Designing a nanobody against a BolA family regulator

This site on a BolA family transcriptional regulator from Alphaproteobacteria posed a mixed chemical problem. A binder had to accommodate a strand edge with exposed backbone and several acidic side chains, beside a helix bearing both polar and hydrophobic groups. All structures and binding effects described here were computed, not measured.

Target: MPQLTDRLSRIHELLTEAFQPVELEITDDSAKHAGHAGARPEGETHYSVRIISAAFEGLSRVQIQRSVMLALQQEFDTGLHALALKANAPKS

Starting nanobody: EVQLVESGGGLVQPGGSLRLSCAASGRIHSKGNRAWYRQAPGKGRELVAGINVQDKAKYADSVKGRFTISRDNAKNTLYLQMNSLRPEDTAVYYCAASTRITIRRVLTKEEDYDYWGQGTLVTVSS

Co-folded model of the target and the binder:
């Protein structure tokens, strides 16, 4: 039988492959935004991500955000409406 | 609609074993954090075990070494293997699921879990 693959799980896989994070927290916030712009009856539209990765070392905040958005482009293309992002390099 | 259905509870003698299952259906996040909680008569609901996306687990001290939480993501099913059961393990056991993935930590607070099953009764009695 085909394995069910949800957006939360796909975001986890995409961010792990792209950034090998040392910290990652992904939350599906879609229920909080039911009835708002970009919401869908099936949900899976609004997410929060906290990510810490050495891949972000030396990057500006704009460069970090762009790299995350590019890693998730297929999700934005298929219904990811909003992403609240907290992304940092590890402190040393 | 998300549904969690526990099974595998029953009556067992002290020292015995049971394996609980929790089948998830609907738009449940296949890799989200999962937990087992229990509620004994006259007590509040307490964490038994939690598991994160990397299969890192945390256990209540009272069950460490006796209980094992595991998951089968392909079946979207959570398990609790309970060995060396004691009368104080008698409780209704609840499966819980979160809308959150974490990689380093395991969610241990009741408010971290958004979906709950109906519970399955485990009775440990001689």
């Amino acid at each position: 039988m085909p394995q069910l693959t949800d957006r939360l799980s796909r975001i986890h896989e995409l961010l792990t492959e792209a950034f090998q994070p040392v910290e990652l927290e992904i939350t599906d916030d879609s229920a909080k935004h039911a009835g708002h712009a970009g919401a869908r009856p099936e949900g899976e539209t609004h997410y929060s991500v906290r990510i810490i990765s050495a891949a972000f070392e030396g990057l500006s905040r704009v460069q970090i955000q762009r790299s995350v958005m590019l890693a998730l482009q297929q999700e934005f293309d298929t219904g990811l409406h909003a992403l609240a992002l907290k992304a940092n390099a590890p402190k040393s | 609609e998300v549904q969690l259905v526990e099974s595998g509870g029953g009556l067992v003698q002290p020292g015995g074993s049971l394996r609980l299952s929790c089948a998830a259906s609907g738009r449940i996040h296949s890799k989200g954090n999962r937990a087992w909680y229990r509620q004994a008569p006259g007590k509040g609901r307490e964490l038994v075990a939690g598991i994160n996306v990397q299969d890192k687990a945390k256990y209540a001290d009272s069950v460490k070494g006796r209980f094992t939480i595991s998951r089968d993501n392909a079946k979207n099913t959570l398990y609790l293997q309970m060995n060396s059961l004691r009368p104080e393990d008698t409780a209704v056991y609840y499966c819980a699921a979160s809308t959150r993935i974490t990689i380093r930590r395991v969610l241990t607070k009741e408010e971290d879990y958004d979906y709950w099953g109906q519970g399955t009764l485990v009775t440990v009695s001689s």

Numbering is sequential along each chain and follows no antibody scheme. The nanobody's CDR3 loop paired with the strand, while CDR1 lay against the helix. Each variant was built on the best design so far, called the working design. Replaced residues are the nanobody's, and their contact partners are the target's.

The first variant changed lysine 31 to tyrosine and isoleucine 103 to lysine. Lys31 had contacted Ser9 and formed a salt bridge with Glu13, while Ile103 lay against Pro21, Glu23 and Leu24. Together, the replacements severely compromised predicted affinity. No reliable bound structure emerged, and neither could be blamed individually.

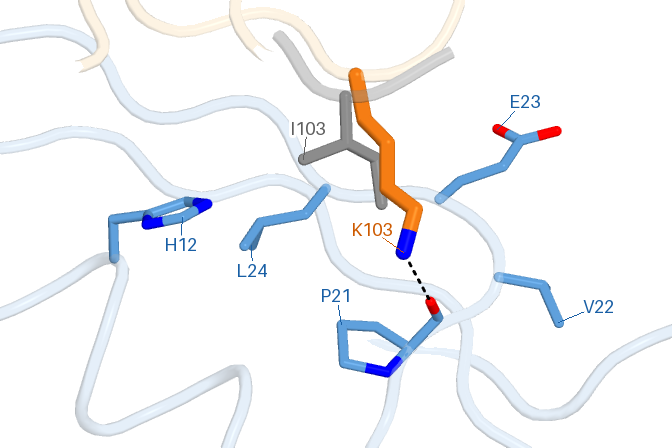
Isoleucine 103 to lysine near Pro21, Glu23 and Leu24, with the old side chain gray, the new one orange and target residues blue. These views use one predicted model apiece and draw its polar contacts as dashes; the description keeps to bonds found in a majority of the models.

Changing serine 30 to proline removed a hydrogen-bonding partner of Asp6 and Ser9. The predicted interface was about as good as before. Proline only grazed both residues, suggesting that those bonds contributed little overall. The change was not kept.

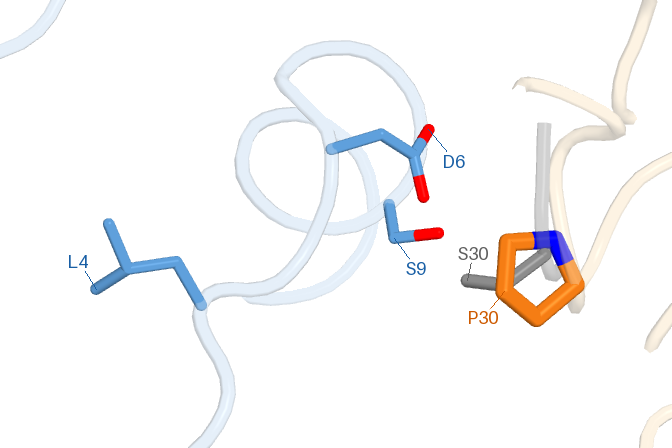
Serine 30 to proline beside target Asp6 and Ser9.

Threonine 102 to tyrosine enlarged a residue resting against Glu25. Predicted binding was essentially unchanged, and threonine stayed. Tyrosine made the same contact, so there appeared to be room for a ring but no net reward.

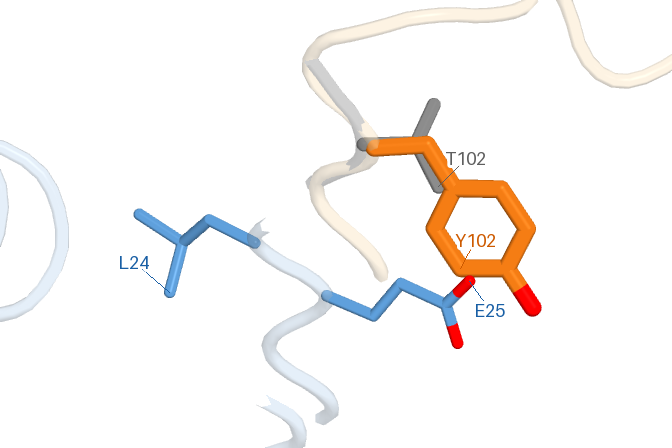
Threonine 102 to tyrosine near target Leu24 and Glu25.

In CDR2, valine 53 to serine altered a side chain packed against His12. The replacement compromised predicted affinity. Serine scarcely reached the histidine, and the loss of nonpolar cover for its ring may explain the cost, although contacts with Asp6 and Glu25 also thinned.

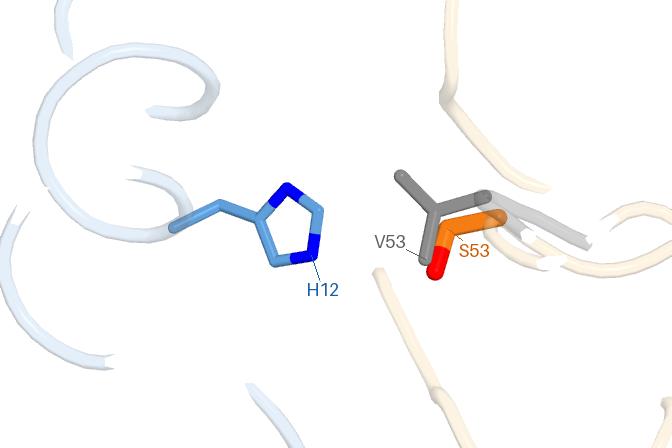
Valine 53 to serine beside target His12.

Arginine 27 to asparagine shortened a residue that lay against Glu42 and hydrogen-bonded to the backbone of Pro41 and Glu42. The modelled interface was likely equal to that of the working design, which was retained. Asparagine only brushed this target loop, suggesting that the arginine's contacts were dispensable.

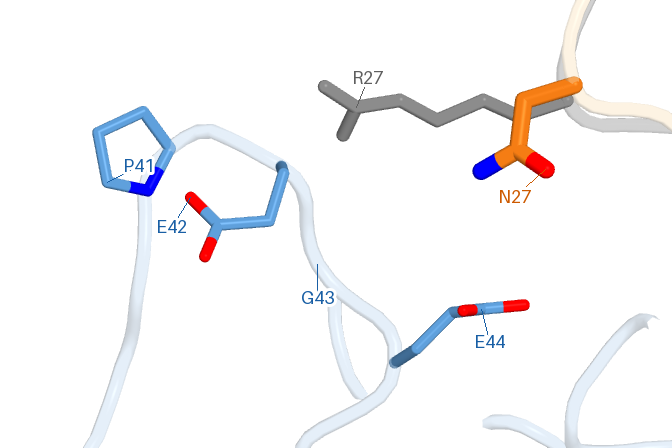
Arginine 27 to asparagine near target Pro41, Glu42 and Glu44.

Isoleucine 103 to phenylalanine put a ring at the position that touched Pro21, Glu23 and Leu24 and paired with the Leu24 backbone. The prediction was a far worse binder. The nanobody could not be placed with confidence, so crowding by the ring remained only a plausible explanation.

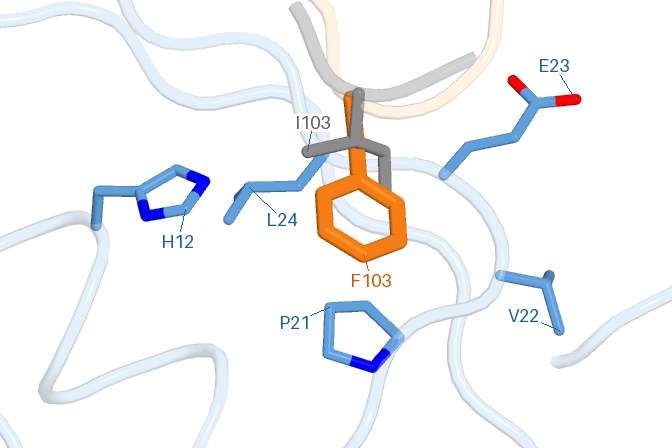
Isoleucine 103 to phenylalanine near target Pro21, Glu23 and Leu24.

Threonine 99 to serine removed a methyl group from a residue bonded backbone to backbone with Asp28. The replacement boosted predicted affinity and entered the working design. The pairing persisted, while the nanobody's His29 lost a hydrogen bond to Asp6. These contacts did not explain the gain.

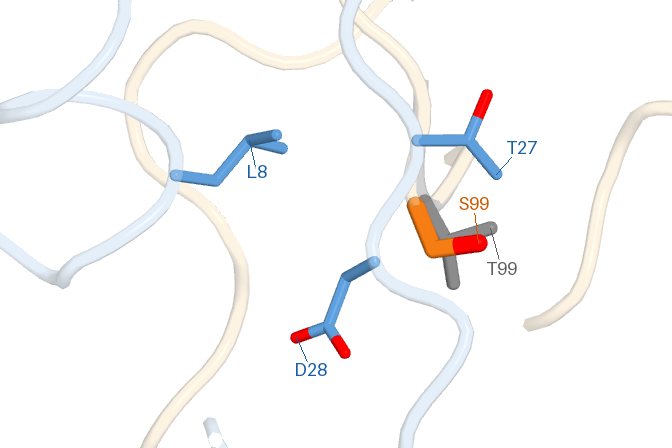
Threonine 99 to serine near target Leu8, Thr27 and Asp28.

Histidine 29 to serine replaced a ring that touched Asp6, Leu8 and Asp28 and hydrogen-bonded to the last of these. The predicted interface improved, and serine was carried forward. It hydrogen-bonded to Asp6 and Ser9 and still touched Leu8. The nanobody's Ser30 gave up its bonds to Asp6 and Ser9, while its Lys31 gained one to His12. A small polar residue may have seated CDR1 better against the helix.

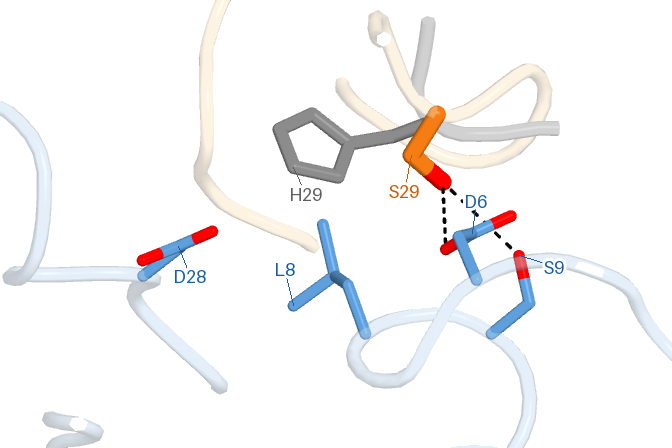
Histidine 29 to serine among target Asp6, Leu8, Ser9 and Asp28.

Arginine 100 to asparagine changed a residue that by now hydrogen-bonded to Thr27. The result was a worse predicted binder. Asparagine kept that bond and also packed against Thr27, so the cost may have come from removing positive charge beside an acidic strand.

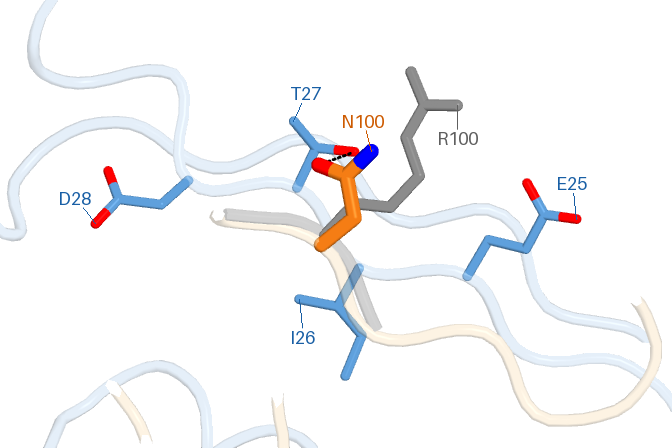
Arginine 100 to asparagine near target Glu25, Thr27 and Asp28.

The next variant combined isoleucine 101 to leucine with isoleucine 103 to valine. Ile101 had packed against Leu8 and His12, and Ile103 against Glu23 and Leu24. The pair lowered predicted affinity. Those contacts and the backbone pairing survived, and leucine added packing with Ile26. Exact side-chain shape probably mattered, though the two effects could not be separated.

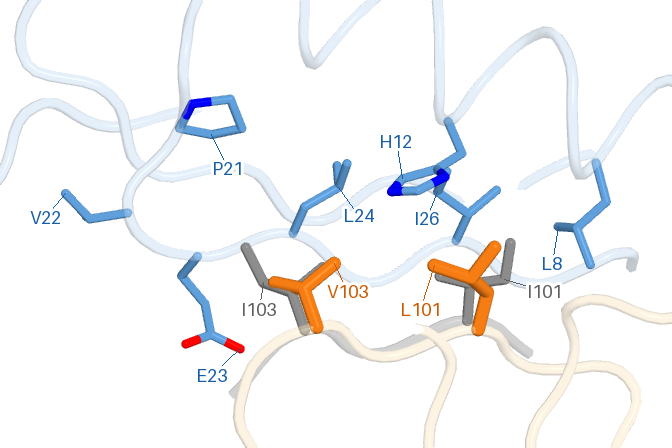
Isoleucine 101 to leucine and isoleucine 103 to valine near target Leu8, His12, Leu24 and Ile26.

Serine 29 to tyrosine came with threonine 102 to arginine. The serine had bonded to Asp6 and Ser9, and the threonine had rested on Glu25. The modelled interface was likely worse than that of the working design. Tyrosine bonded to Asp28 instead, and Arg102 formed a salt bridge with Glu25. Lost hydrogen bonds on the helix side may have outweighed these additions, but neither replacement was tested alone.

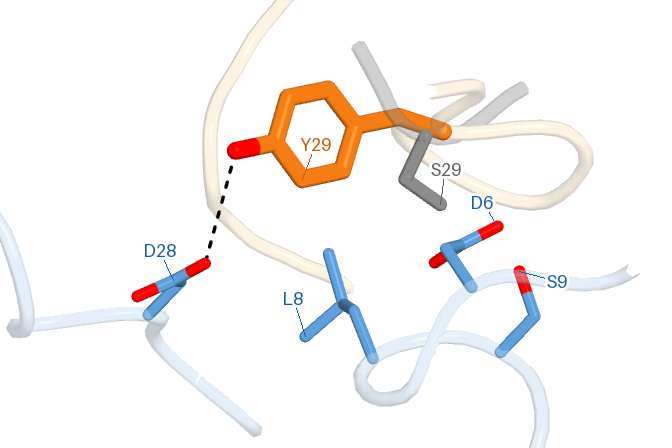
Serine 29 to tyrosine among target Asp6, Leu8, Ser9 and Asp28.

Isoleucine 101 to threonine made the residue against Leu8 and His12 smaller and more polar. The prediction was a much poorer binder. Threonine kept the backbone pairing with Ile26 and added a hydrogen bond there, but lost the His12 packing, and the nanobody's Lys31 lost its bond to His12. The added bond apparently could not substitute for hydrophobic bulk.

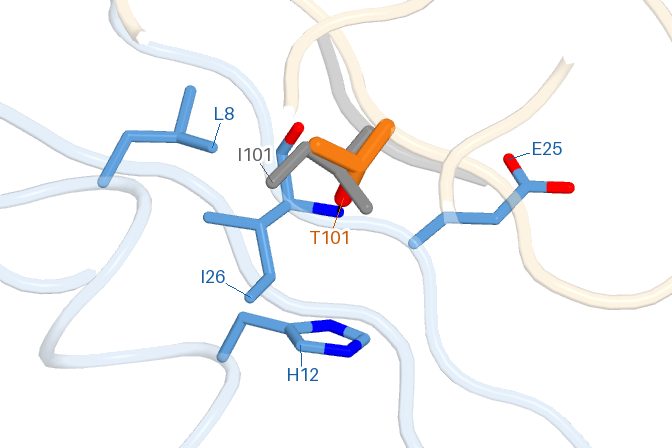
Isoleucine 101 to threonine near target Leu8, His12 and Ile26.

Arginine 27 to lysine preserved the charge of a residue that now only skimmed Glu42. The replacement spared predicted affinity but was not adopted. Lysine made equally faint contact, consistent with a peripheral position.

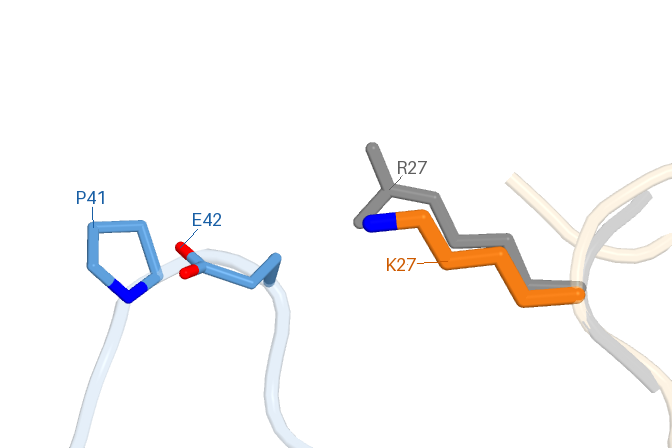
Arginine 27 to lysine near target Pro41 and Glu42.

Serine 29 to tryptophan exchanged the hydroxyl that bonded to Asp6 and Ser9 for a large ring system. The predicted interface was poorer than the working design's. Tryptophan touched Leu8 but made neither bond. As with histidine and tyrosine, a ring seemed less suited to this spot than serine.

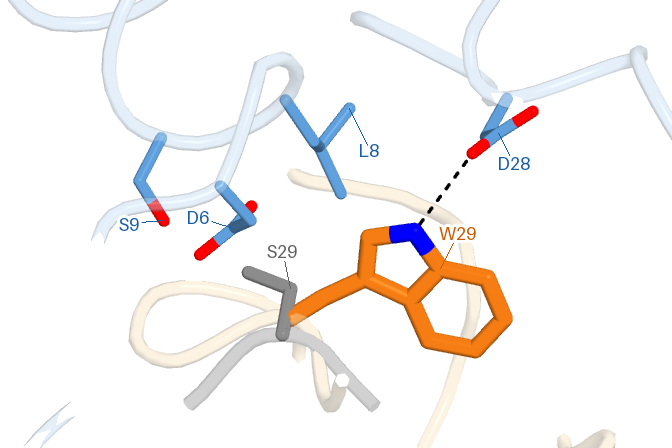
Serine 29 to tryptophan among target Asp6, Leu8 and Ser9.

Serine 30 to proline was then paired with arginine 104 to threonine. Ser30 now scarcely reached Asp6, while Arg104 formed a salt bridge with Glu23. This gave a better predicted binder, and both replacements were kept. Thr104 packed against Glu23 and hydrogen-bonded to it, proline made only glancing contacts, and the nanobody's Val53 regained its packing against His12. Proline had been neutral earlier, but in a different background, so the gain could not be assigned to threonine alone.

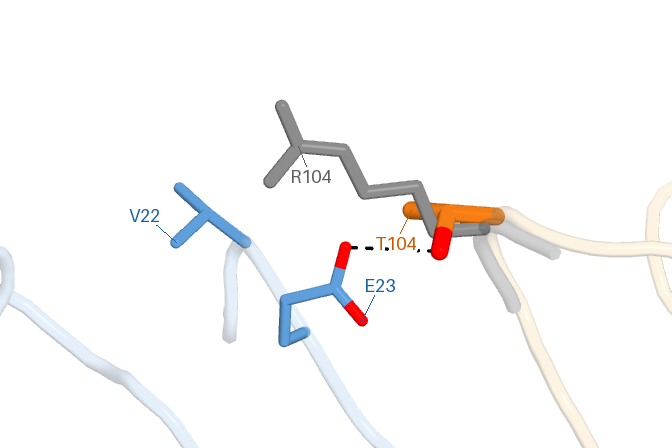
Arginine 104 to threonine beside target Val22 and Glu23.

Threonine 104 to glycine removed the side chain contacting Glu23. Predicted affinity fell sharply. Glycine only grazed Val22, and the neighboring nanobody residue Ile103 also lost its packing against Glu23. Lost contact and greater backbone flexibility probably loosened this end of CDR3.

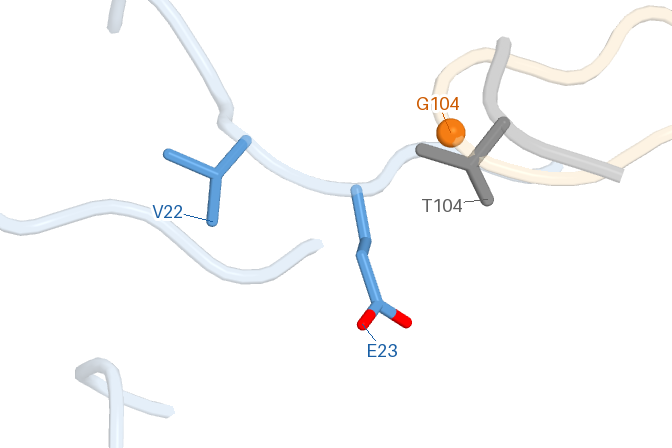
Threonine 104 to glycine beside target Val22 and Glu23.

Lysine 31 to leucine replaced a residue that lay along Ser9 and His12, hydrogen-bonded to His12 and formed a salt bridge with Glu13. The computed interface was about equal to that of the working design, so lysine stayed. Leucine preserved only the packing, suggesting that the charge was not essential.

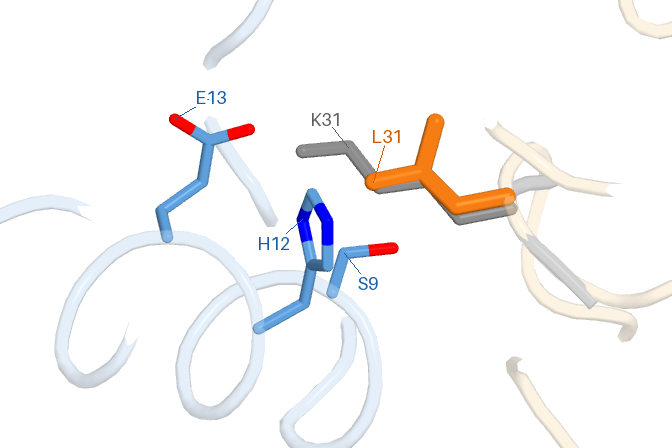
Lysine 31 to leucine near target Ser9, His12 and Glu13.

The best design overall carried histidine 29 to serine, serine 30 to proline, threonine 99 to serine and arginine 104 to threonine. It was predicted to bind far better than the starting nanobody, with a confidently modelled interface.

Final nanobody: EVQLVESGGGLVQPGGSLRLSCAASGRISPKGNRAWYRQAPGKGRELVAGINVQDKAKYADSVKGRFTISRDNAKNTLYLQMNSLRPEDTAVYYCAASSRITITRVLTKEEDYDYWGQGTLVTVSS

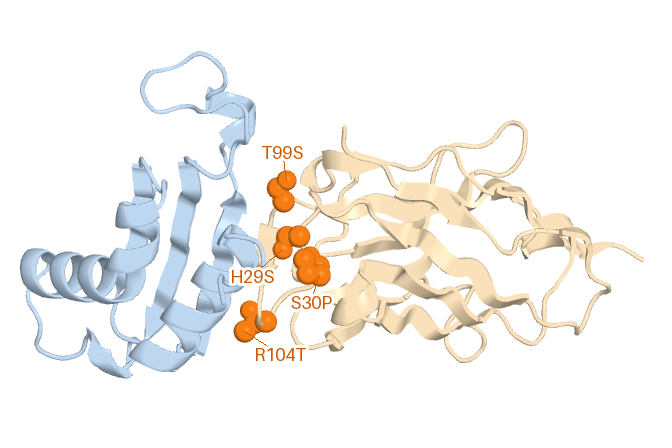
The final complex, with the target pale blue, the nanobody pale orange and the side chains that differ from the start as orange spheres.

The predictions favored a binder whose CDR3 backbone paired with the target strand, with positions 99, 101 and 103 meeting Asp28, Ile26 and Leu24 respectively. They preferred isoleucine at 101, against target Leu8 and His12, and at 103, against Glu23 and Leu24. Around this core, they favored serine at 29 for Asp6 and Ser9, valine at 53 for His12, serine at 99 and arginine at 100. Threonine at 104 suited Glu23 in a design that also carried proline at 30. The nanobody's Arg105 formed a salt bridge with Glu25 but was never varied, while positions 27, 31 and 102 tolerated the single replacements tried.

The predictions argued against rings at 29, small polar residues at 53 or 101, phenylalanine at 103 and glycine at 104. Lysine at 103 and conservative swaps of the two isoleucines also fared poorly, though only tested in combinations. Despite the site's acidity, close side-chain fit appeared to be a better guide to predicted binding than added salt bridges.